# A nanobody against a BrnT family toxin, edit by edit

The starting design is a nanobody that sits on a BrnT family toxin from Cyanophyceae, mainly through its CDR2 loop. Every structure and binding outcome here comes from computation rather than experiment.

Target sequence: MERKFILNGITFIWNEEKARQNKIKHKGVTFERAIEAFFDPFLVVVDASRNYEARDAIIAMDKQNYLLFVVHLQQEDDMIRIISARKATRKERNYYEN

Starting design: EVQLVESGGGVVQPGRSLRLSCAASGFTLSKFNMSWVRQAPGKGLEWIGDINPLGLKEYNPSLKSLVTISRDDSTNTLYLQMNSLRAEDTAIYYCAKSGGRRGSGPGLWGKGTLVTVSS

Backbone model:
Amino acid sequence: MERKFILNGITFIWNEEKARQNKIKHKGVTFERAIEAFFDPFLVVVDASRNYEARDAIIAMDKQNYLLFVVHLQQEDDMIRIISARKATRKERNYYEN
Amino acid sequence: EVQLVESGGGVVQPGRSLRLSCAASGFTLSKFNMSWVRQAPGKGLEWIGDINPLGLKEYNPSLKSLVTISRDDSTNTLYLQMNSLRAEDTAIYYCAKSGGRRGSGPGLWGKGTLVTVSS
């Protein structure tokens, strides 16, 4: 089942089962929080391609100042599919801050 | 050298439209949050809006219906489209590049371009 959330005029979509698995795998990080990170004015875009799939990720802060690594696909200028979300590693934080 | 250069300003009649340009050199514009800001005579700075590296845009709510920000990555140029111009839109218009969160110093501003809305 697909979920849609609209935030600041942007449509964020994801698979409900993937969101449930992500919360379990990644220490409670929810996709509902992950979409907040897309509006961090200091977000950084990085390549997250794996297994022959082209993907991007952002490294960015949610509204509670947790730095997240969020894998996504931008399907339109105003439509983004969330694939996974987790806390950024120390190396990813260093990249974000420098 | 890292620069932002605004252009496209001038004298326009009320009710008309105008597109401003901001040419960036020395860095890739699309890797940063970019902003448009204006300053009317005798007033403080007024934020117009931003565009981030994903192309996601945010606008000052009071101006949202009157302005559109866009970016052309092939020419490394930021644009501000302004519609239905009024005398109160008379200002110097600046583009700005965000600075880093730590240690990179302040952001970068252009010199501005003057827009005068007058009969």
């Amino acid at each position: 089942m697909e979920r849609k959330f609209i935030l600041n005029g942007i449509t964020f979509i994801w698979n409900e089962e993937k969101a449930r698995q992500n919360k379990i795998k990644h220490k409670g990080v929810t996709f509902e929080r992950a979409i907040e990170a897309f509006f961090d004015p200091f977000l950084v875009v990085v390549d997250a391609s794996r297994n022959y799939e082209a993907r991007d990720a952002i490294i960015a802060m949610d509204k509670q100042n947790y730095l997240l690594f969020v894998v996504h696909l931008q399907q339109e200028d105003d439509m983004i599919r969330i694939i996974s979300a987790r806390k950024a590693t120390r190396k990813e934080r260093n990249y974000y801050e420098n | 050298e890292v620069q932002l250069v605004e252009s496209g300003g001038g004298v326009v009649q009320p009710g008309r439209s105008l597109r401003l340009s901001c040419a960036a050199s020395g860095f890739t514009l699309s890797k940063f949050n970019m902003s448009w800001v204006r300053q009317a005579p005798g007033k403080g700075l007024e934020w117009i809006g931003d565009i981030n590296p994903l192309g996601l845009k945010e606008y000052n709510p009071s101006l949202k219906s009157l302005v559109t920000i866009s970016r052309d990555d092939s020419t490394n140029t930021l644009y501000l489209q302004m519609n239905s111009l009024r005398a109160e839109d008379t200002a110097i218009y600046y583009c700005a590049k965000s600075g880093g969160r730590r240690g990179s110093g302040p952001g970068l501003w252009g010199k501005g371009t003057l827009v005068t809305v007058s009969s």

Residues are numbered sequentially along each chain, without an antibody scheme. In CDR2, Leu54 lies against the target's Phe38, Leu43, Val45 and Ile58, and its backbone hydrogen-bonds to target Gln74. On either side, Pro53 rests on target Leu43, and Leu56 on target Ile10 and Ile80. Binder Asn52 hydrogen-bonds to the backbone of target Phe38, and binder Glu58 to target Asn8. From CDR1, Asn33 meets target Pro41, while Arg101 of CDR3 leans on target Phe42 and Tyr96.

Each variant is built on the reference, the best design so far, and compared with it. Edits always name binder residues.

## CDR2 and the neighbouring loops

Leu56Pro/Gly99Leu/Arg101Lys is predicted to be harmful. The variant cannot be placed reliably on the target, so its contacts are unknown. Proline restricts the backbone and may lack leucine's reach toward target Ile10 and Ile80, but the two CDR3 edits could also be responsible.

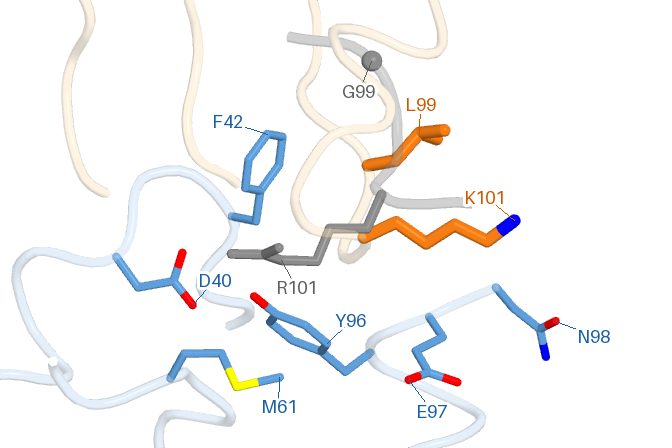
Arg101Lys and Gly99Leu near target Asp40, Phe42 and Tyr96, with old side chains in gray, new ones in orange and target residues in blue. The close-ups each come from a single predicted structure, whose polar contacts are dashed; some don't hold up in repeat predictions, and the text doesn't count them.

Asn52Asp/Leu56Ile also reduces predicted binding, and its position on the target is uncertain. Aspartate lacks the amide with which Asn52 probably donates its hydrogen bond to target Phe38. Isoleucine branches closer to the backbone than leucine and may fit differently. The starting design remains the reference.

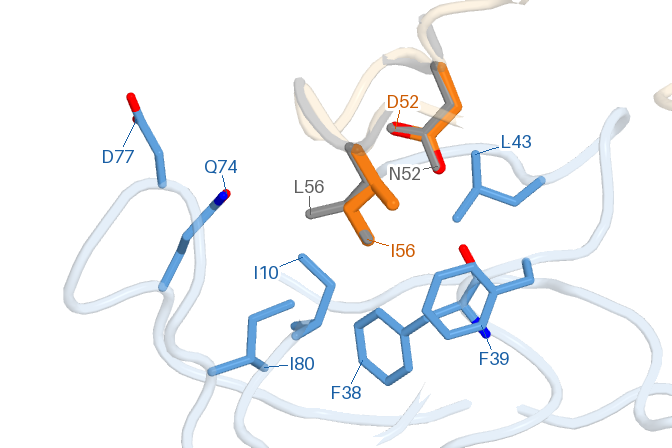
Leu56Ile and Asn52Asp, laid onto the reference's pose, near target Ile10, Phe38 and Ile80.

With Glu58Leu, computed binding goes up sharply, and this variant becomes the reference. The hydrogen bond to target Asn8 gives way to packing against the same residue. A plausible reason is that pulling a charged glutamate out of water costs more than one hydrogen bond repays, whereas leucine covers the surface without that penalty.

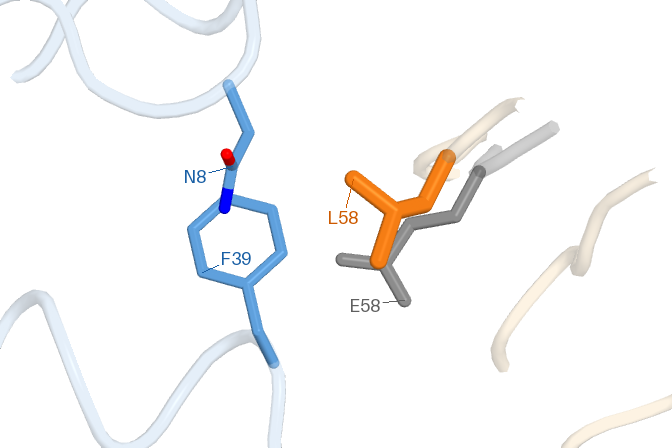
Glu58Leu beside target Asn8 and Phe39.

Asn33Gln/Gly99Asp/Gly100Lys is predicted to be helpful, and all three edits are carried forward. Gln33 still rests on target Pro41, while positions 99 and 100 only graze target Phe42, as before. Elsewhere, binder Leu58 gains target Phe39 and binder Arg101 loses target Tyr96. Replacing two glycines may stiffen CDR3, but no single edit can take the credit.

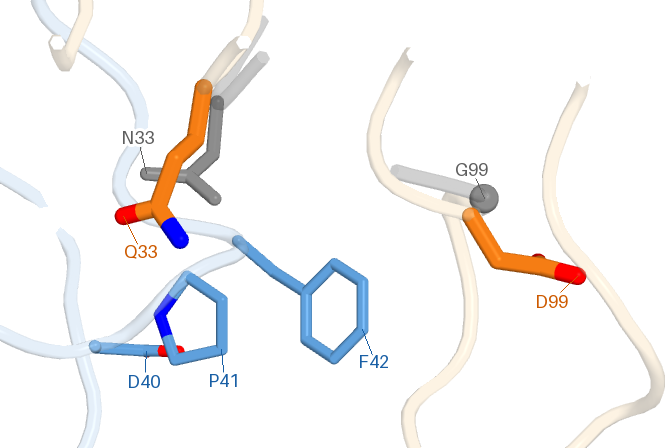
Asn33Gln and Gly99Asp near target Asp40, Pro41 and Phe42.

Asn52Val/Pro53Lys/Leu58His is a much poorer predicted binder and is dropped. No dependable arrangement of the complex emerges. Valine's side chain cannot hydrogen-bond to target Phe38, lysine brings a charge to where proline met target Leu43, and histidine is more polar than the leucine that covered target Asn8 and Phe39. Any of these could contribute.

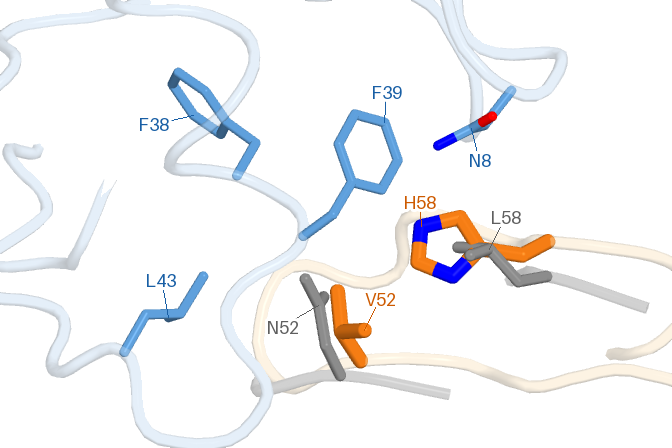
Leu58His and Asn52Val with target Asn8, Phe38, Phe39 and Leu43.

## The CDR2 tip and the hydrophobic patch

The modelled interaction gets much weaker with Leu54Tyr/Arg102Tyr, so neither edit is kept. Tyr54 retains leucine's four packing partners, adds target His72 and Ile80, and hydrogen-bonds to that histidine. Position 102 goes from grazing target Phe42 to lying on target Glu97. However, binder Leu56 leaves target Ile10, Phe38 and Ile80 for Asn8 and Phe39. The larger ring at 54 may be gaining contacts at its neighbour's expense.

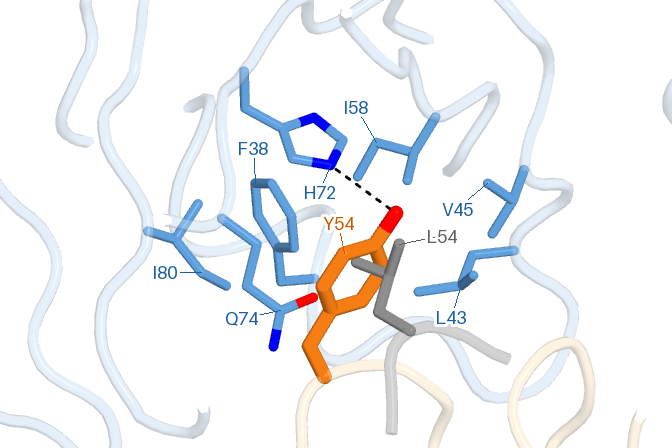
Leu54Tyr among target Phe38, Leu43, Val45, Ile58, His72 and Ile80.

Leu54Ser alone greatly reduces predicted binding and leaves the nanobody without a trustworthy placement. Serine is small and polar, so it probably cannot cover the hydrophobic patch of target Phe38, Leu43, Val45 and Ile58. Its backbone could in principle still bond to target Gln74, which suggests that the leucine side chain itself matters. Leu54 stays.

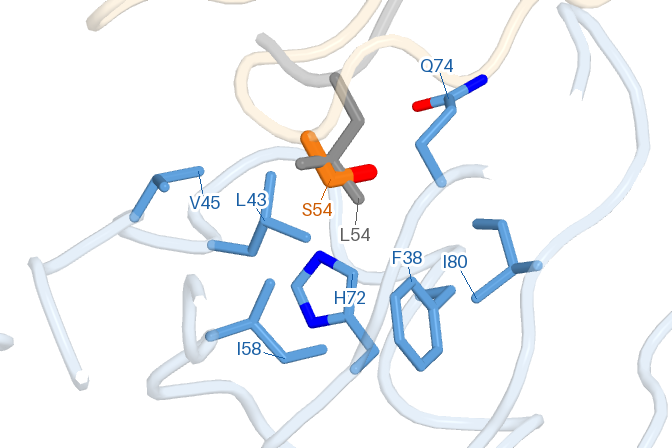
Leu54Ser with target Phe38, Leu43, Val45, Ile58 and Gln74.

Gly55Arg/Pro106Leu improves predicted binding and becomes the reference. Where glycine hardly reached target Asp77, Arg55 lies against it and forms a salt bridge. Position 106 has no lasting target contact before or after, and binder Leu54 loses its packing on target Leu43 and Ile58. The new charge pair is the most visible explanation, though an indirect effect of Leu106 cannot be excluded.

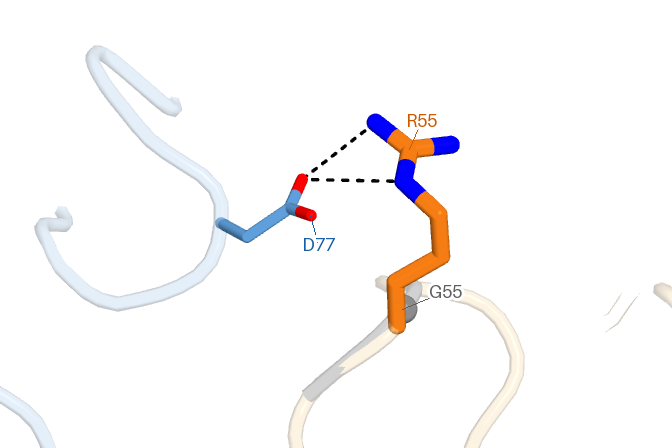
Gly55Arg beside target Asp77.

Asn52Tyr is predicted to be very harmful and is not retained. The hydrogen bond to the backbone of target Phe38 disappears, and the nanobody docks differently, with Tyr52 on target Leu43 and Val45. The ring probably does not fit the space that asparagine occupies.

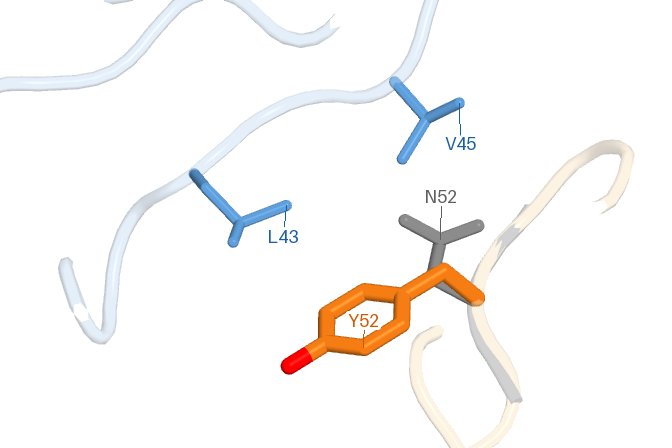
Asn52Tyr near target Leu43 and Val45, with the old binder laid onto the new pose.

Computed binding goes down steeply with Gln33Tyr/Leu54Lys, and the reference stands. Tyr33 keeps target Pro41 and adds target Asp40. Lys54 retains the backbone bond to target Gln74, adds hydrogen bonds to target His72 and Gln74, and forms a salt bridge with target Asp56, but loses target Phe38. These polar contacts may not repay the cost of burying a charge in a hydrophobic patch, although Tyr33 could share the blame.

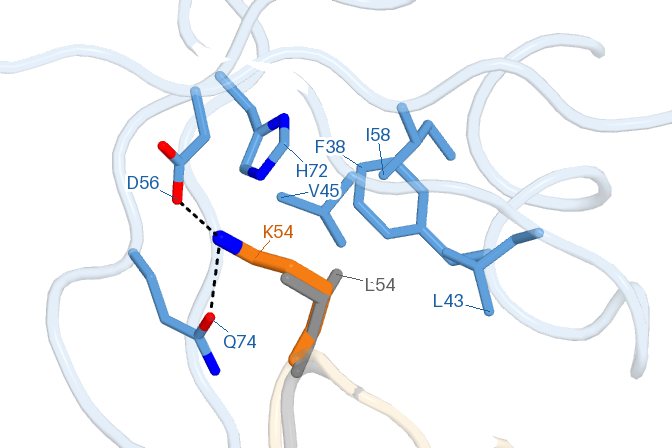
Leu54Lys among target Phe38, Val45, Asp56, Ile58, His72 and Gln74.

## The flanks of the interface

Pro53Gln/Leu58Val leaves predicted binding essentially unchanged, and the edits are not carried forward. Gln53 preserves the packing on target Leu43 and adds hydrogen bonds to the backbone of target Pro41 and Leu43. Val58 covers target Asn8 and Phe39 as leucine did, and binder Lys57 gains a salt bridge with target Asp77. The extra bonds bring no net gain, perhaps because they replace bonds to water or because proline's rigidity is lost.

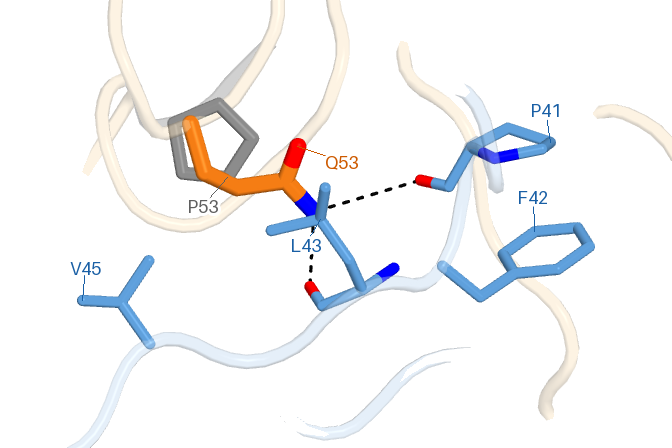
Pro53Gln alongside target Pro41, Phe42, Leu43 and Val45.

Lys57Ala/Leu58Tyr/Asp99Ile makes a far poorer predicted binder and is set aside. Positions 57 and 99 only brush the target in either form. Tyr58 keeps target Asn8 but loses Phe39, and binder Arg55 no longer lies against target Asp77, although binder Leu54 regains target Leu43 and Ile58. CDR2 seems to settle differently at the cost of its outer contacts, but which edit causes this is unclear.

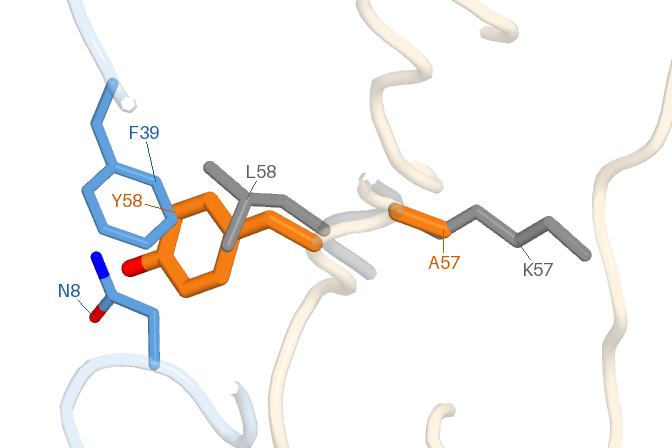
Leu58Tyr and Lys57Ala near target Asn8 and Phe39.

With Phe32Tyr/Arg102Ala, the modelled interaction gets stronger, and both edits enter the reference. Neither position makes a sustained contact with the target before or after, so the contacts do not explain the gain. An effect on the shape of CDR1 or CDR3 is possible.

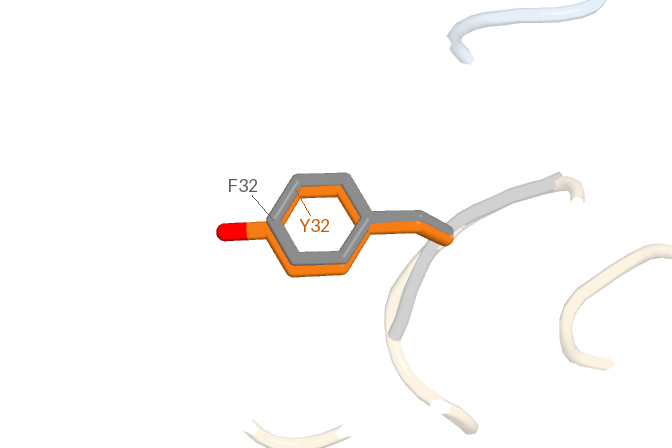
Phe32Tyr, with no target residue close enough to be drawn.

## The centre of CDR2 and the CDR3 edge

Asn52Gln strongly reduces predicted binding, so asparagine stays. Glutamine carries the same amide and still hydrogen-bonds to the backbone of target Phe38, and the contacts alone offer no reason for the loss. Its extra methylene may strain the bond or nudge the loop. Even a conservative edit can carry a large predicted cost.

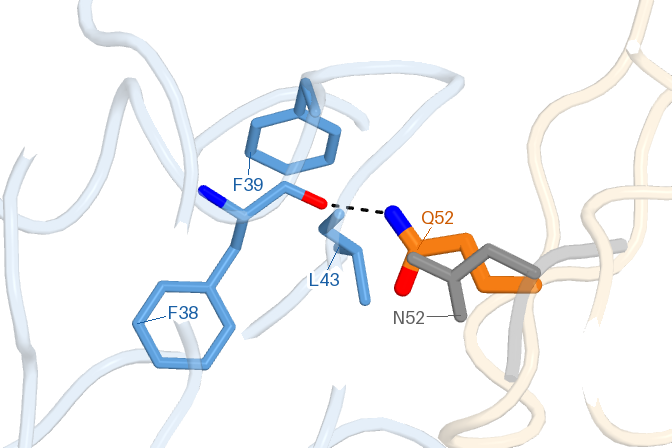
Asn52Gln beside target Phe38, Phe39 and Leu43.

Leu54Thr/Leu56Arg/Ser98Met is predicted to be severely harmful and is discarded. No reliable complex is obtained. In the reference, the two leucines together cover target Ile10, Phe38, Val45 and Ile80, a surface that probably suits neither a small polar residue nor a charged one. Methionine also enlarges a side chain that already sits against target Phe42.

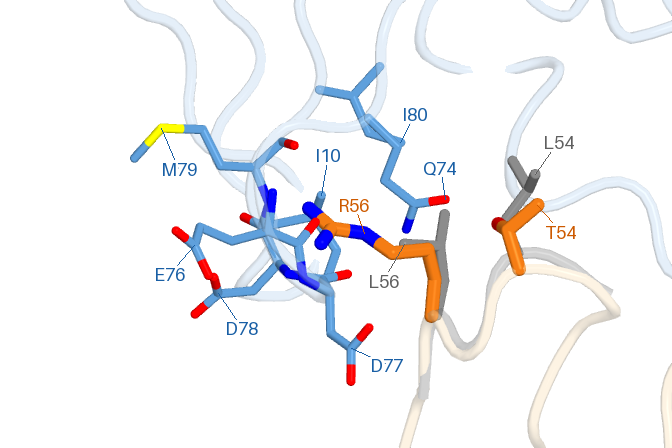
Leu56Arg and Leu54Thr, laid onto the reference's pose, near target Ile10, Gln74, Asp77 and Ile80.

For Lys31Leu/Leu54Met/Lys57Thr, computed binding goes down, and the reference is retained. Positions 31 and 57 remain at the fringe of the interface. Met54 keeps target Phe38 and the backbone bond to target Gln74, loses Val45, and spreads onto target Leu43, His72, Gln74 and Ile80. Methionine is hydrophobic but more flexible than leucine and may cost more to hold in place, though its effect is not isolated here.

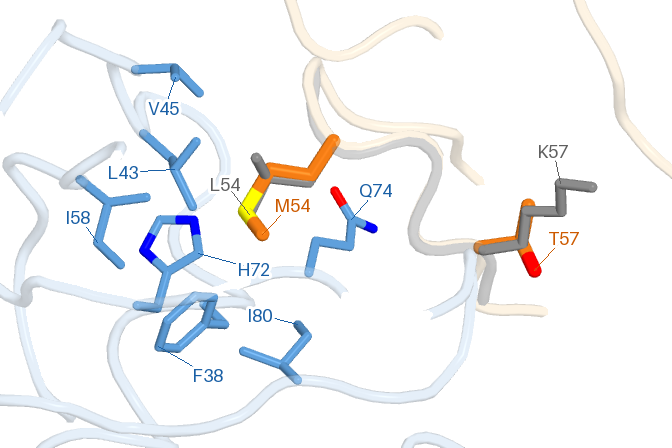
Leu54Met and Lys57Thr with target Phe38, Leu43, Val45, His72, Gln74 and Ile80.

Lys100Arg is predicted to be harmless but brings no clear gain, so lysine stays. In the current reference, Lys100 lies against target Phe42 and Tyr96 and hydrogen-bonds to the backbone of that tyrosine. Arginine does the same, presumably because both residues offer a long stem for the aromatic rings and a hydrogen-bond donor at the tip.

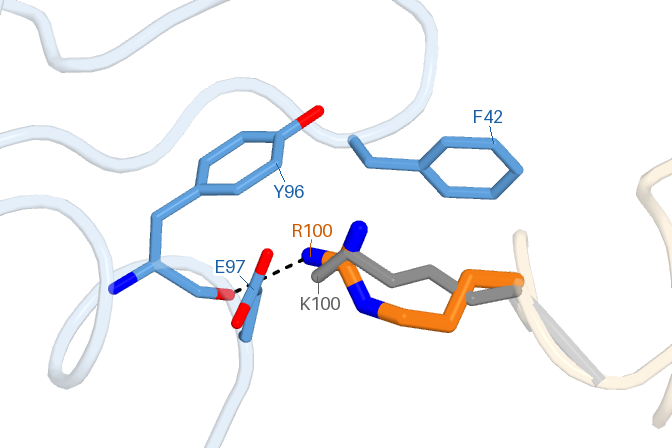
Lys100Arg near target Phe42, Tyr96 and Glu97.

Lys31Arg/Asn52Trp/Asp99Tyr makes the modelled interaction much weaker and is not kept. The nanobody sits differently, and positions 31 and 99 lose their faint contacts. Trp52 lies on target Leu43 and Val45 instead of bonding to target Phe38. The resemblance to Asn52Tyr suggests that a large ring at 52 is hard to accommodate in the original arrangement.

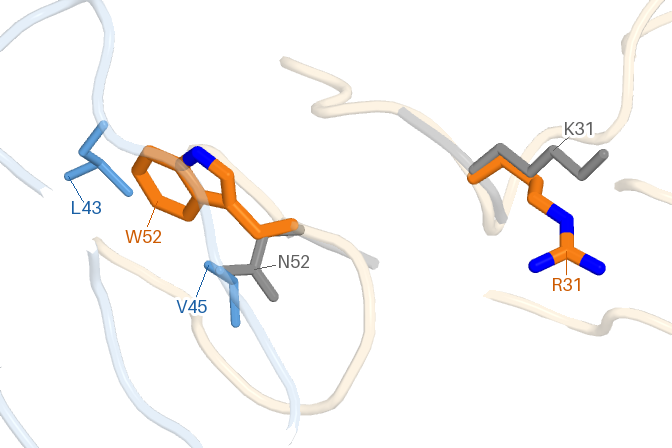
Asn52Trp and Lys31Arg near target Leu43 and Val45, with the old binder laid onto the new pose.

Gln33Ile/Asn52Phe/Leu58Phe is a much poorer predicted binder, and the reference holds. The variant has no well-defined position on the target. Phenylalanine at 52 cannot supply the side-chain hydrogen bond to target Phe38, which fits the other results there. The edits facing target Pro41, Asn8 and Phe39 may add to the loss.

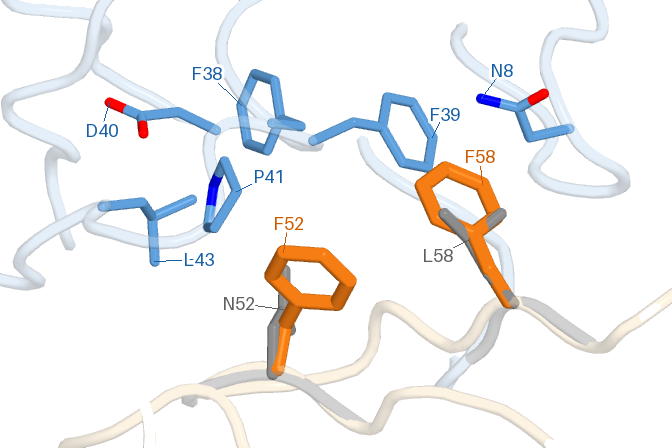
Leu58Phe and Asn52Phe, laid onto the reference's pose, near target Asn8, Phe38, Phe39 and Leu43.

## The whole interface

The best design overall is the reference established by Phe32Tyr/Arg102Ala. It carries Phe32Tyr/Asn33Gln/Gly55Arg/Glu58Leu/Gly99Asp/Gly100Lys/Arg102Ala/Pro106Leu. It is a far better predicted binder than the starting design, and its interface is modelled with confidence.

Final design: EVQLVESGGGVVQPGRSLRLSCAASGFTLSKYQMSWVRQAPGKGLEWIGDINPLRLKLYNPSLKSLVTISRDDSTNTLYLQMNSLRAEDTAIYYCAKSDKRAGSGLGLWGKGTLVTVSS

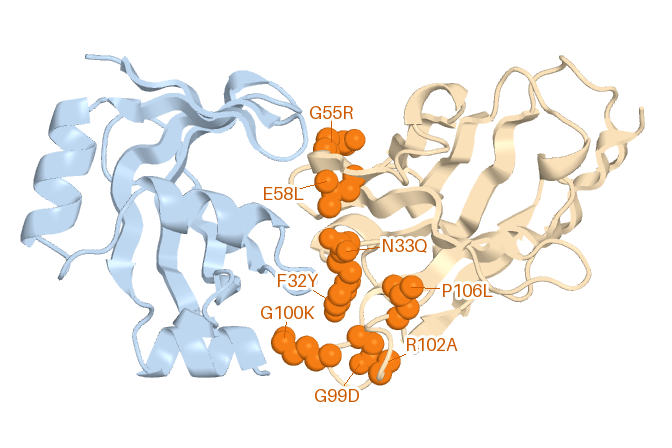
The whole final complex, with the target in pale blue, the binder in pale orange and side chains that differ from the start as orange spheres.

## What this target wants from a binder

The predictions favor an interface carried by CDR2, with leucines at binder positions 54 and 56 covering target Ile10, Phe38, Val45 and Ile80, and the backbone of Leu54 bonded to target Gln74. They also favor asparagine at 52, a short amide that reaches the backbone of target Phe38. Every variant altering one of these three positions reduces predicted binding, though position 56 is never edited alone.

Around this core, the predictions favor an aliphatic residue at binder position 58, against target Asn8 and Phe39. Leucine there gives the only gain traceable to one edit, and valine is tolerated alongside Gln53. The best design also places Arg55 beside target Asp77, Pro53 on target Leu43 and Gln33 on target Pro41. In CDR3, Ser98 meets target Phe42, and either lysine or arginine at 100 suits target Phe42 and Tyr96.

The predictions argue against lengthening binder residue 52 or making it aromatic, against small polar, charged or aromatic residues at 54, and against glutamate at 58. Rings at 58 also appear only in poorer variants, though always with other edits. Added contacts alone do not assure better predicted binding, and the favored designs extend the edges of the interface while leaving Asn52, Leu54 and Leu56 in place.